# Designing a nanobody against UPF0102 protein GX955_03260

The target was UPF0102 protein GX955_03260 from Treponema sp.

Target sequence: MQKLKSTPLSTSEKGKKGEERAVRYLVEKNYEILEQNWRTRKGEIDIIAKQDECIIFVEVKTIPKGNIDTLSRLLDKQKQEKILKTAKYYLENNRQYSNYYIRFDVLVMGLASLEEVYHIENAFLE

Starting nanobody, numbered sequentially along the chain: DVQLVESGGGLVQPGGSLRLSCAASESRFYLRAFAWYRQGPGEQRELVAVINGDGQILYADSVKGRFTISRDNAKNMVYLLMSNLRPEDTAVYYCNRLFGSPWGQGTQVTVSS

The two are predicted to dock like this:
């Protein structure tokens, strides 16, 4: 008996498509994209964007459709602290933004479809 | 600091309704996503409903069609209207920011004949 091949996108492929959609979403909302996948020894930030006098550090998460139970666990304290340290490092190397407001957002992709974006503005504090 | 105060719990018969309230002391309330959680006896706290700053709403499957989350940005309030309550809805209900701490005292909901 031959098994029909059902090959959903891998976690890596879903993540990449989710990040591509997230960038499009932010551009559609008139954000300026400063960096994508900004990596340092201290950590990584998926998207760094700017709107008005605010720098927004964005975490992109692609999750299975209808899986609300994972939302509250997407960003634990250790991850938040790592993002904060990485963001501080970015700002130290981009002094032109030293007087900007700072915001941390989460974009959740894939709840209904890969095109649907659930935007959590100001997701955690400085 | 953000403080969240839950109220409106009580004892109700199966099939009944309750409206929970959450008062938030936060100056940028309109931007932030808020959630209701519940914790039943001997269980872990679970996410029940989320409403973000844009008003987009997500529900746990177990409450979909029975519970309604809402917000009032003018009053800095979040609500949970619970209808057609069942004994398994018995829990302490908590309101919080989606990634927030600390937790408030919660409000007890008991569904019992």
């Amino acid at each position: 008996m031959q098994k029909l091949k059902s090959t959903p996108l891998s976690t890596s492929e879903k993540g990449k498509k989710g990040e591509e959609r997230a960038v499009r979403y932010l551009v559609e909302k008139n954000y300026e994209i400063l960096e994508q996948n900004w990596r340092t020894r201290k950590g990584e930030i998926d998207i760094i964007a700017k709107q008005d006098e605010c720098i927004i550090f964005v975490e992109v998460k692609t999750i299975p459709k209808g899986n609300i139970d994972t939302l509250s666990r997407l960003l634990d304290k250790q991850k938040q602290e790592k993002i904060l340290k990485t963001a501080k490092y970015y700002l130290e190397n981009n002094r032109q933004y030293s007087n900007y407001y700072i915001r941390f957002d989460v974009l959740v992709m894939g709840l209904a479809s890969l095109e649907e974006v659930y935007h959590i503005e100001n997701a955690f504090l400085e | 600091d953000v403080q969240l105060v839950e109220s409106g719990g009580g004892l109700v018969q199966p099939g009944g309704s309750l409206r929970l309230s959450c008062a938030a002391s936060e100056s940028r309330f309109y931007l932030r996503a808020f959630a209701w959680y519940r914790q039943g006896p001997g269980e872990q706290r679970e996410l029940v409903a989320v409403i973000n700053g844009d008003g987009q709403i997500l529900y746990a499957d177990s409450v979909k069609g029975r519970f309604t989350i809402s917000r009032d940005n003018a009053k800095n309030m979040v609500y949970l209207l619970m209808s057609n309550l069942r004994p398994e809805d018995t829990a302490v209900y908590y309101c919080n920011r989606l990634f927030g701490s600390p937790w408030g005292q919660g409000t007890q909901v008991t569904v019992s004949s």

All structures and binding effects here are computed and would need confirming by experiment.

## Ile51Tyr, Asp54Tyr and Tyr59Val

In the binder's CDR2, Asp54 formed a salt bridge with target Lys29 but lay near the like-charged Glu121. Ile51 and Tyr59 only grazed target Tyr118 and Ile68, respectively.

The candidate was predicted to bind worse and was dropped. Tyr54 packed against target His119 and hydrogen-bonded to Glu121, but binder Asn52 lost its backbone hydrogen bond to target Tyr118. Such losses, including the Lys29 bridge, may have outweighed the gains.

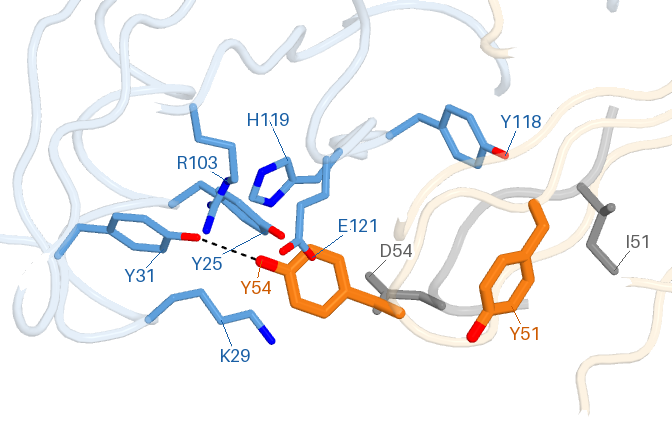
Asp54Tyr and Ile51Tyr near target Lys29, Tyr118, His119 and Glu121, with old side chains gray, new ones orange and target residues blue. The close-ups each come from a single predicted structure, whose polar contacts are dashed; a bond that most other predictions lack is treated as absent in the text.

## Arg32Leu

Arg32, in CDR1, lay against target Asn122 and hydrogen-bonded to its backbone.

This change was expected to help, and the candidate became the parent. Leu32 packed on target Leu125, as binder Arg28 now did too. Pairing nonpolar side chains probably repaid the lost hydrogen bond, even though binder Asp54 also lost its salt bridge.

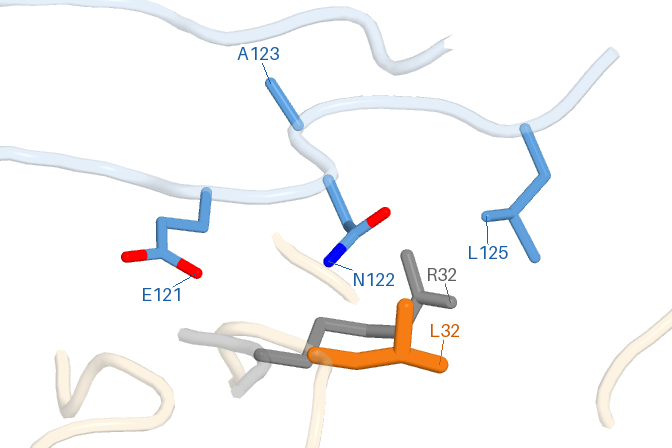
Arg32Leu beside target Asn122 and Leu125.

## Arg28Lys, Asp54Ser and Phe99Arg

Arg28 touched target Leu125, and Asp54 sat near target Glu121. Phe99, in CDR3, packed into a hydrophobic patch of target Leu74, Leu75, Val106, Ile120 and Ala123, while its backbone hydrogen-bonded to Gln80.

Predicted binding was much worse, so the parent stayed. Lys28 and Ser54 made no lasting contacts. Arg99 kept the backbone bond but left the patch for target Phe124 and Leu125, plausibly because a charge is costly to bury among hydrocarbon groups.

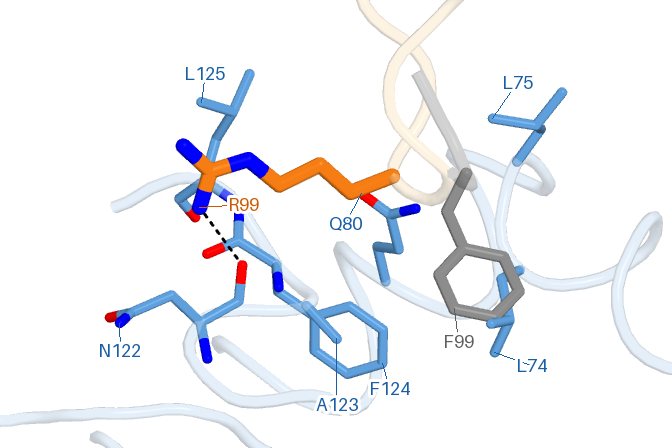
Phe99Arg with target Leu74, Leu75, Phe124 and Leu125.

## Leu31Thr, Leu58Ser and Phe99Ile

Leu31 in CDR1 rested on target Asn122, Leu58 in CDR2 covered target Leu111 and Tyr118, and Phe99 occupied the hydrophobic patch.

Together these changes were expected to hurt, and none was kept. Thr31 gained a hydrogen bond to target Asn122, but Ser58 made only glancing contacts, and Ile99 lost target Ile120 and Gln80. Smaller side chains at 58 and 99 probably left nonpolar surface uncovered.

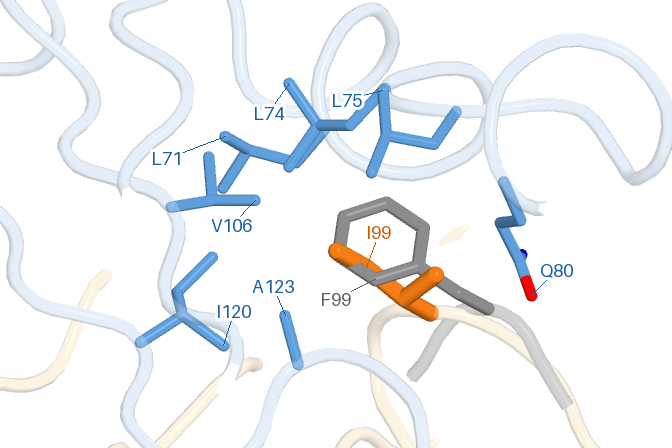
Phe99Ile among target Leu74, Leu75, Val106 and Ile120.

## Leu31Ile, Gly53Ser and Ser101Asp

Leu31 touched target Asn122, whereas Gly53 in CDR2 and Ser101 in CDR3 had no stable partners.

The candidate was predicted to bind better and replaced the parent. Ile31 still packed on target Asn122 and added a hydrogen bond to it through its own backbone. Ser53 and Asp101 merely brushed target Glu121 and Lys77, respectively. The new bond may have contributed, but no change was tested alone.

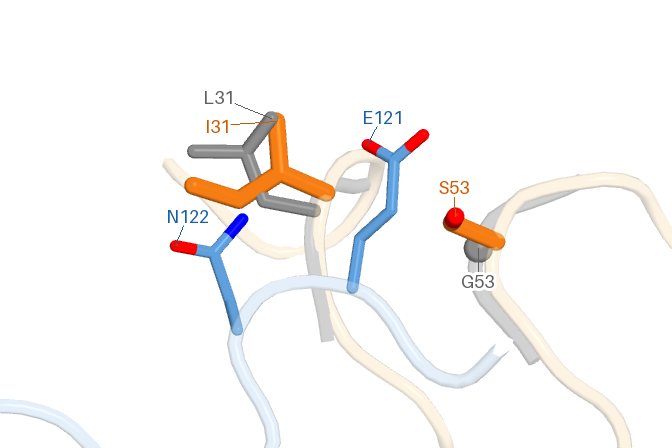
Leu31Ile and Gly53Ser near target Glu121 and Asn122.

## Phe99Met

In this parent, Phe99 contacted target Leu71, Leu74, Leu75, Ile120 and Ala123 and kept its backbone bond to Gln80.

Methionine was expected to hurt and was not adopted. It retained only target Leu75 and Ala123. As the sole change, it suggested that hydrophobicity was not enough: a broad, rigid ring seemed to fill the patch better than a flexible chain.

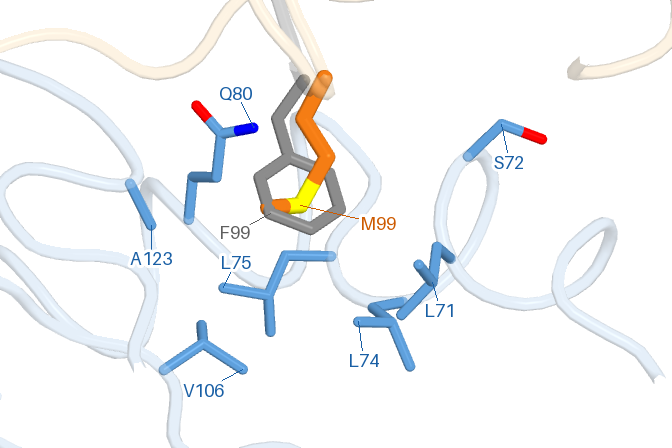
Phe99Met among target Leu71, Leu74, Leu75 and Ala123.

## Leu32Ile, Arg97Gly and Leu98Ser

Leu32 packed on target Leu125. In CDR3, Arg97 skimmed target residues 123 to 125, and Leu98 lay against target Leu71 and Ile120.

This candidate was predicted to bind far worse and was discarded. The binder sat differently, with Ile32 on target Asn122, Ser98 on target Phe124 and Gly97 hardly engaged. Binder Ile31 lost its hold on Asn122. New polar contacts from CDR2 apparently could not replace the lost leucine packing.

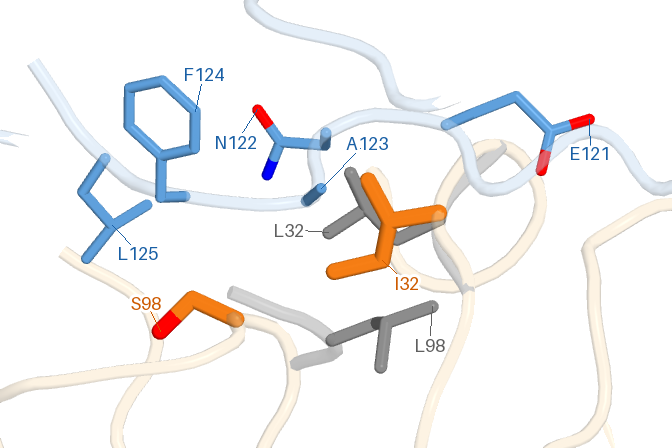
Leu98Ser and Leu32Ile near target Asn122, Phe124 and Leu125, with the old binder superimposed on the new pose.

## Leu58Ile, Arg97Tyr and Phe99Asp

Leu58 covered target Ile68, Leu111 and Tyr118. Arg97 only skirted the target, while Phe99 filled the hydrophobic patch.

The set was expected to hurt badly, leaving the parent in place. Ile58 preserved the leucine's contacts, and Tyr97 found no partner. Asp99 managed only a hydrogen bond to the backbone of target Leu75, so replacing the ring with a small, charged group was the likeliest cause.

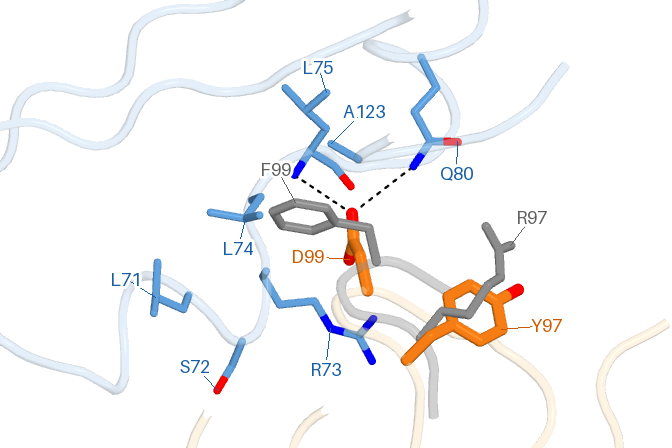
Phe99Asp and Arg97Tyr near target Leu71, Leu75 and Ala123.

## Ile57Thr

Ile57, in CDR2, made only slight contact with target Tyr118.

Predicted binding was essentially unchanged, and the parent was retained. Thr57 was just as peripheral, which probably explained why added polarity mattered little.

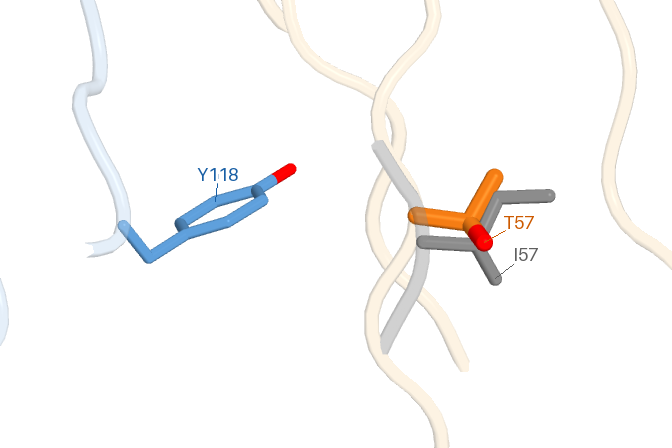
Ile57Thr beside target Tyr118.

## Leu32Gly, Arg97Leu and Phe99Trp

Leu32 rested on target Leu125, Arg97 lay at the edge of the interface, and Phe99 sat in the hydrophobic patch.

The combination was predicted to bind worse and was set aside. Trp99 extended the packing to target Ser72 and Val106 and hydrogen-bonded to the Leu71 backbone, while Leu97 had no steady contact. Gly32 made a backbone bond with target Glu121 but gave up Leu125, and binder Ile31 lost its hydrogen bond. These CDR1 losses may have masked any benefit from tryptophan.

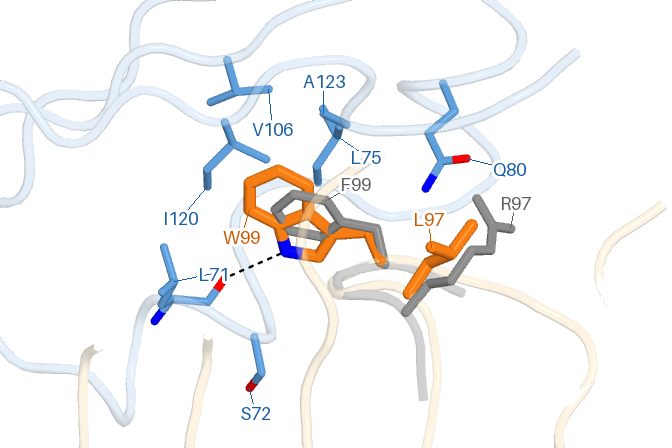
Phe99Trp and Arg97Leu near target Leu71, Ser72, Val106 and Ile120.

## Ile31His, Val50Leu and Phe99Tyr

Ile31 packed on and hydrogen-bonded to target Asn122, Val50 in CDR2 touched target Tyr118, and Phe99 held the patch.

These changes were expected to make little difference and were not carried forward. His31 kept only the backbone bond, and Leu50 still met target Tyr118. Tyr99 hydrogen-bonded to the backbone of target Leu71 and reached Ser72, but lost Leu74, Ile120 and Gln80. Gains and losses may have roughly cancelled.

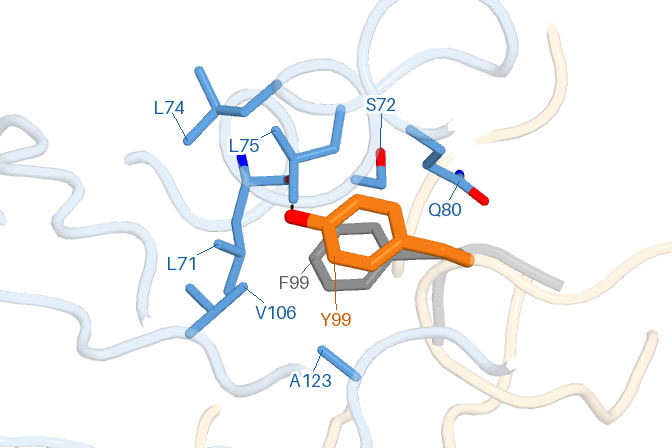
Phe99Tyr among target Leu71, Ser72, Leu74 and Leu75.

## Asp54Arg, Ile57Thr and Phe99Trp

Asp54 faced the like charge of target Glu121, Ile57 grazed target Tyr118, and Phe99 packed in the patch.

Predicted to bind better, this candidate became the parent. Arg54 formed a salt bridge with target Glu121 and a hydrogen bond to Tyr25, although it lay near the positive Lys29. Trp99 kept the phenylalanine's contacts, added target Val106 and hydrogen-bonded to the Leu71 backbone. Since Ile57Thr alone had been neutral, the gain probably came from the charge reversal, the larger ring or both.

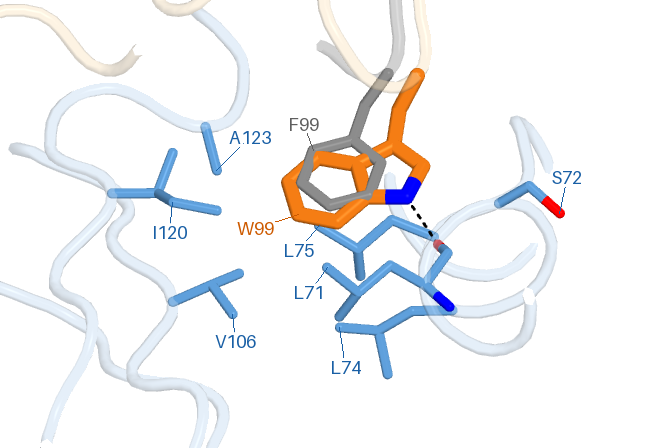
Phe99Trp among target Leu71, Leu75, Val106 and Ile120.

## Ile31Phe, Leu32Thr and Ile51Leu

Ile31 and Leu32 packed on target Asn122 and Leu125, respectively, while Ile51 scarcely reached target Tyr118.

The predicted result was much worse binding, and the parent stood. Phe31 kept its backbone bond without the packing, Thr32 lost contact, and Leu51 remained marginal. Binder Trp99 also lost its bond to target Gln80, so weaker CDR1 packing may have unsettled other parts of the interface.

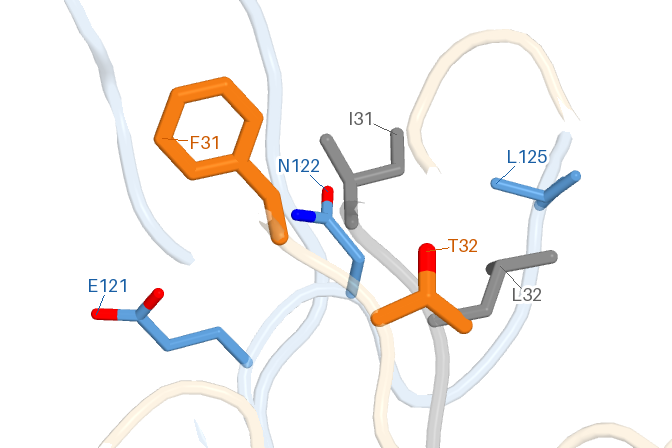
Ile31Phe and Leu32Thr near target Asn122 and Leu125.

## Asn52Gly, Thr57Val and Trp99Tyr

Asn52, in CDR2, packed on target Tyr118, bonded to it through its own backbone and hydrogen-bonded to the His119 backbone. Thr57 was peripheral, and Trp99 spanned the patch.

This trio was expected to hurt and was rejected. Gly52 kept only the backbone bond to target Tyr118, and Val57 stayed peripheral. Tyr99 lost target Leu74, Val106, Ile120 and Gln80. Either the missing amide or the smaller ring could have been responsible.

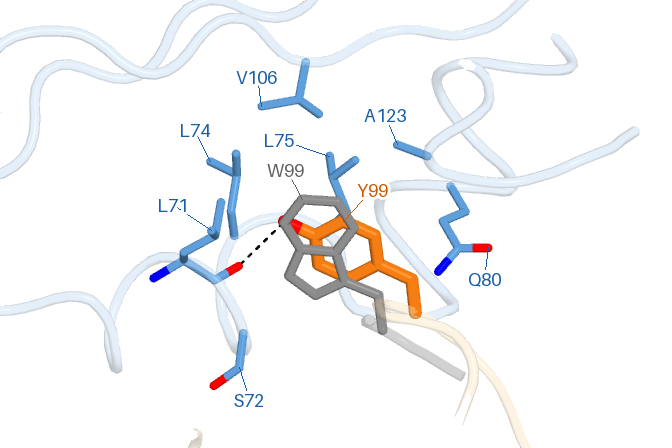
Trp99Tyr among target Leu71, Leu74, Gln80 and Val106.

## Leu32Ile, Asn52Thr and Gln56Thr

Leu32 touched target Leu125. Asn52 and Gln56, both in CDR2, packed on target Tyr118 and made backbone hydrogen bonds to it, with Asn52 also bonding to His119.

The candidate was predicted to bind worse, so the parent remained. Ile32 still reached target Leu125 and Thr56 still packed on Tyr118, but neither threonine kept the hydrogen bonds. Their branched side chains may have fitted poorly along this target strand.

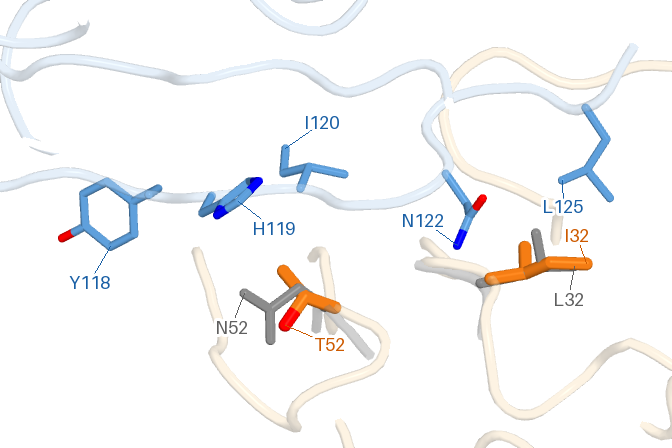
Asn52Thr and Leu32Ile near target Tyr118, His119 and Leu125.

## Arg54Lys

Arg54 paired with target Glu121, hydrogen-bonded to Tyr25 and lay close to Lys29.

Lysine was expected neither to help nor to hurt, and arginine stayed. Lys54 kept the salt bridge while shedding both the Tyr25 bond and the unfavorable approach to Lys29. Either positive side chain thus seemed adequate.

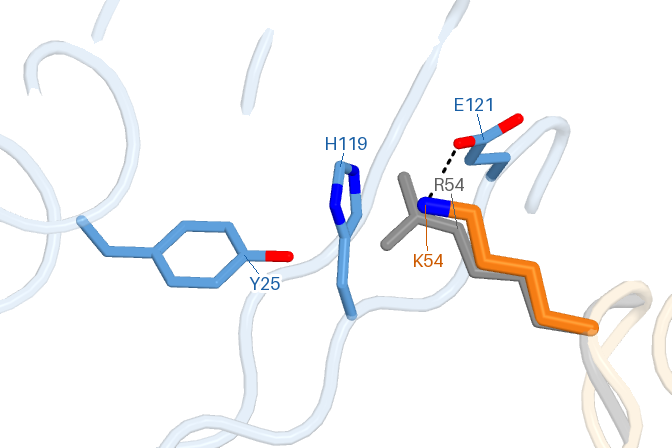
Arg54Lys near target Tyr25, His119 and Glu121.

## Asn52Thr, Leu98Ile and Trp99Asn

Asn52 gripped target Tyr118 and His119, Leu98 packed on target Ile120, and Trp99 covered the patch.

The changes were expected to hurt severely and were not kept. Ile98 retained target Ile120 and added Leu75, but Thr52 again lost the hydrogen bonds. Asn99 bonded to the backbones of target Ser72 and Leu75 yet left most of the patch bare, probably a poor exchange for the large ring.

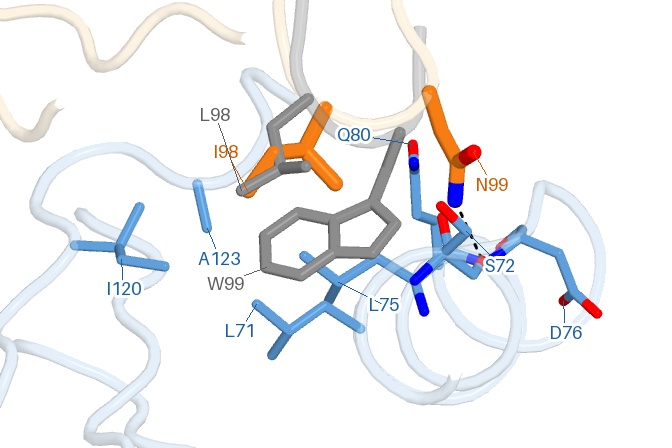
Trp99Asn and Leu98Ile near target Ser72, Leu75 and Ile120.

## What the predictions favored

The best design emerged from the candidate combining Asp54Arg, Ile57Thr and Phe99Trp, and also carried Arg32Leu, Leu31Ile, Gly53Ser and Ser101Asp. It was predicted to bind far better than the starting nanobody, with a confidently modelled interface.

Final sequence: DVQLVESGGGLVQPGGSLRLSCAASESRFYILAFAWYRQGPGEQRELVAVINSRGQTLYADSVKGRFTISRDNAKNMVYLLMSNLRPEDTAVYYCNRLWGDPWGQGTQVTVSS

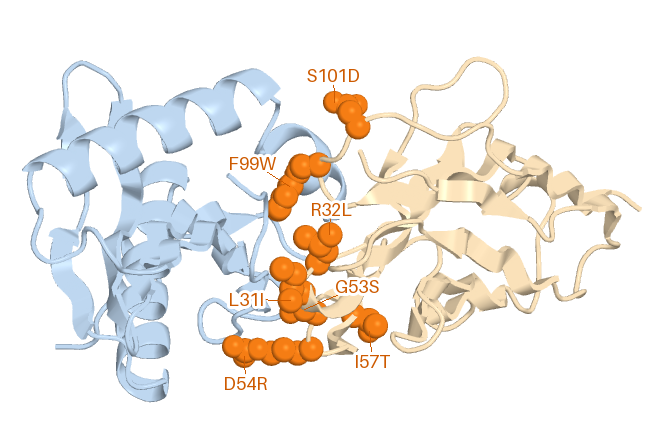
The final complex, with the target pale blue, the binder pale orange and side chains differing from the start shown as orange spheres.

The predictions favored a large aromatic side chain at binder position 99, tryptophan or phenylalanine, against the patch formed by target Leu71, Leu74, Leu75, Val106, Ile120 and Ala123, with Leu98 alongside on Ile120. In CDR1, they favored Leu32 on target Leu125 and Ile31 on target Asn122.

In CDR2, the preferred arrangement had Asn52 and Gln56 hydrogen-bonded to the target strand around Tyr118, nonpolar side chains at 50 and 58 packed on that tyrosine, and arginine or lysine at 54 facing target Glu121. Position 57 tolerated either isoleucine or threonine. Framework residues Leu47, Ala60 and Asp61 completed the interface around target Gly66, Ile68 and Asp69.

The predictions argued against methionine at 99 and, with less certainty because the changes came in groups, against charged or small residues there, glycine or threonine at 32 and 52, and serine at 58 or 98. New hydrogen bonds generally did not appear to repay lost hydrophobic packing.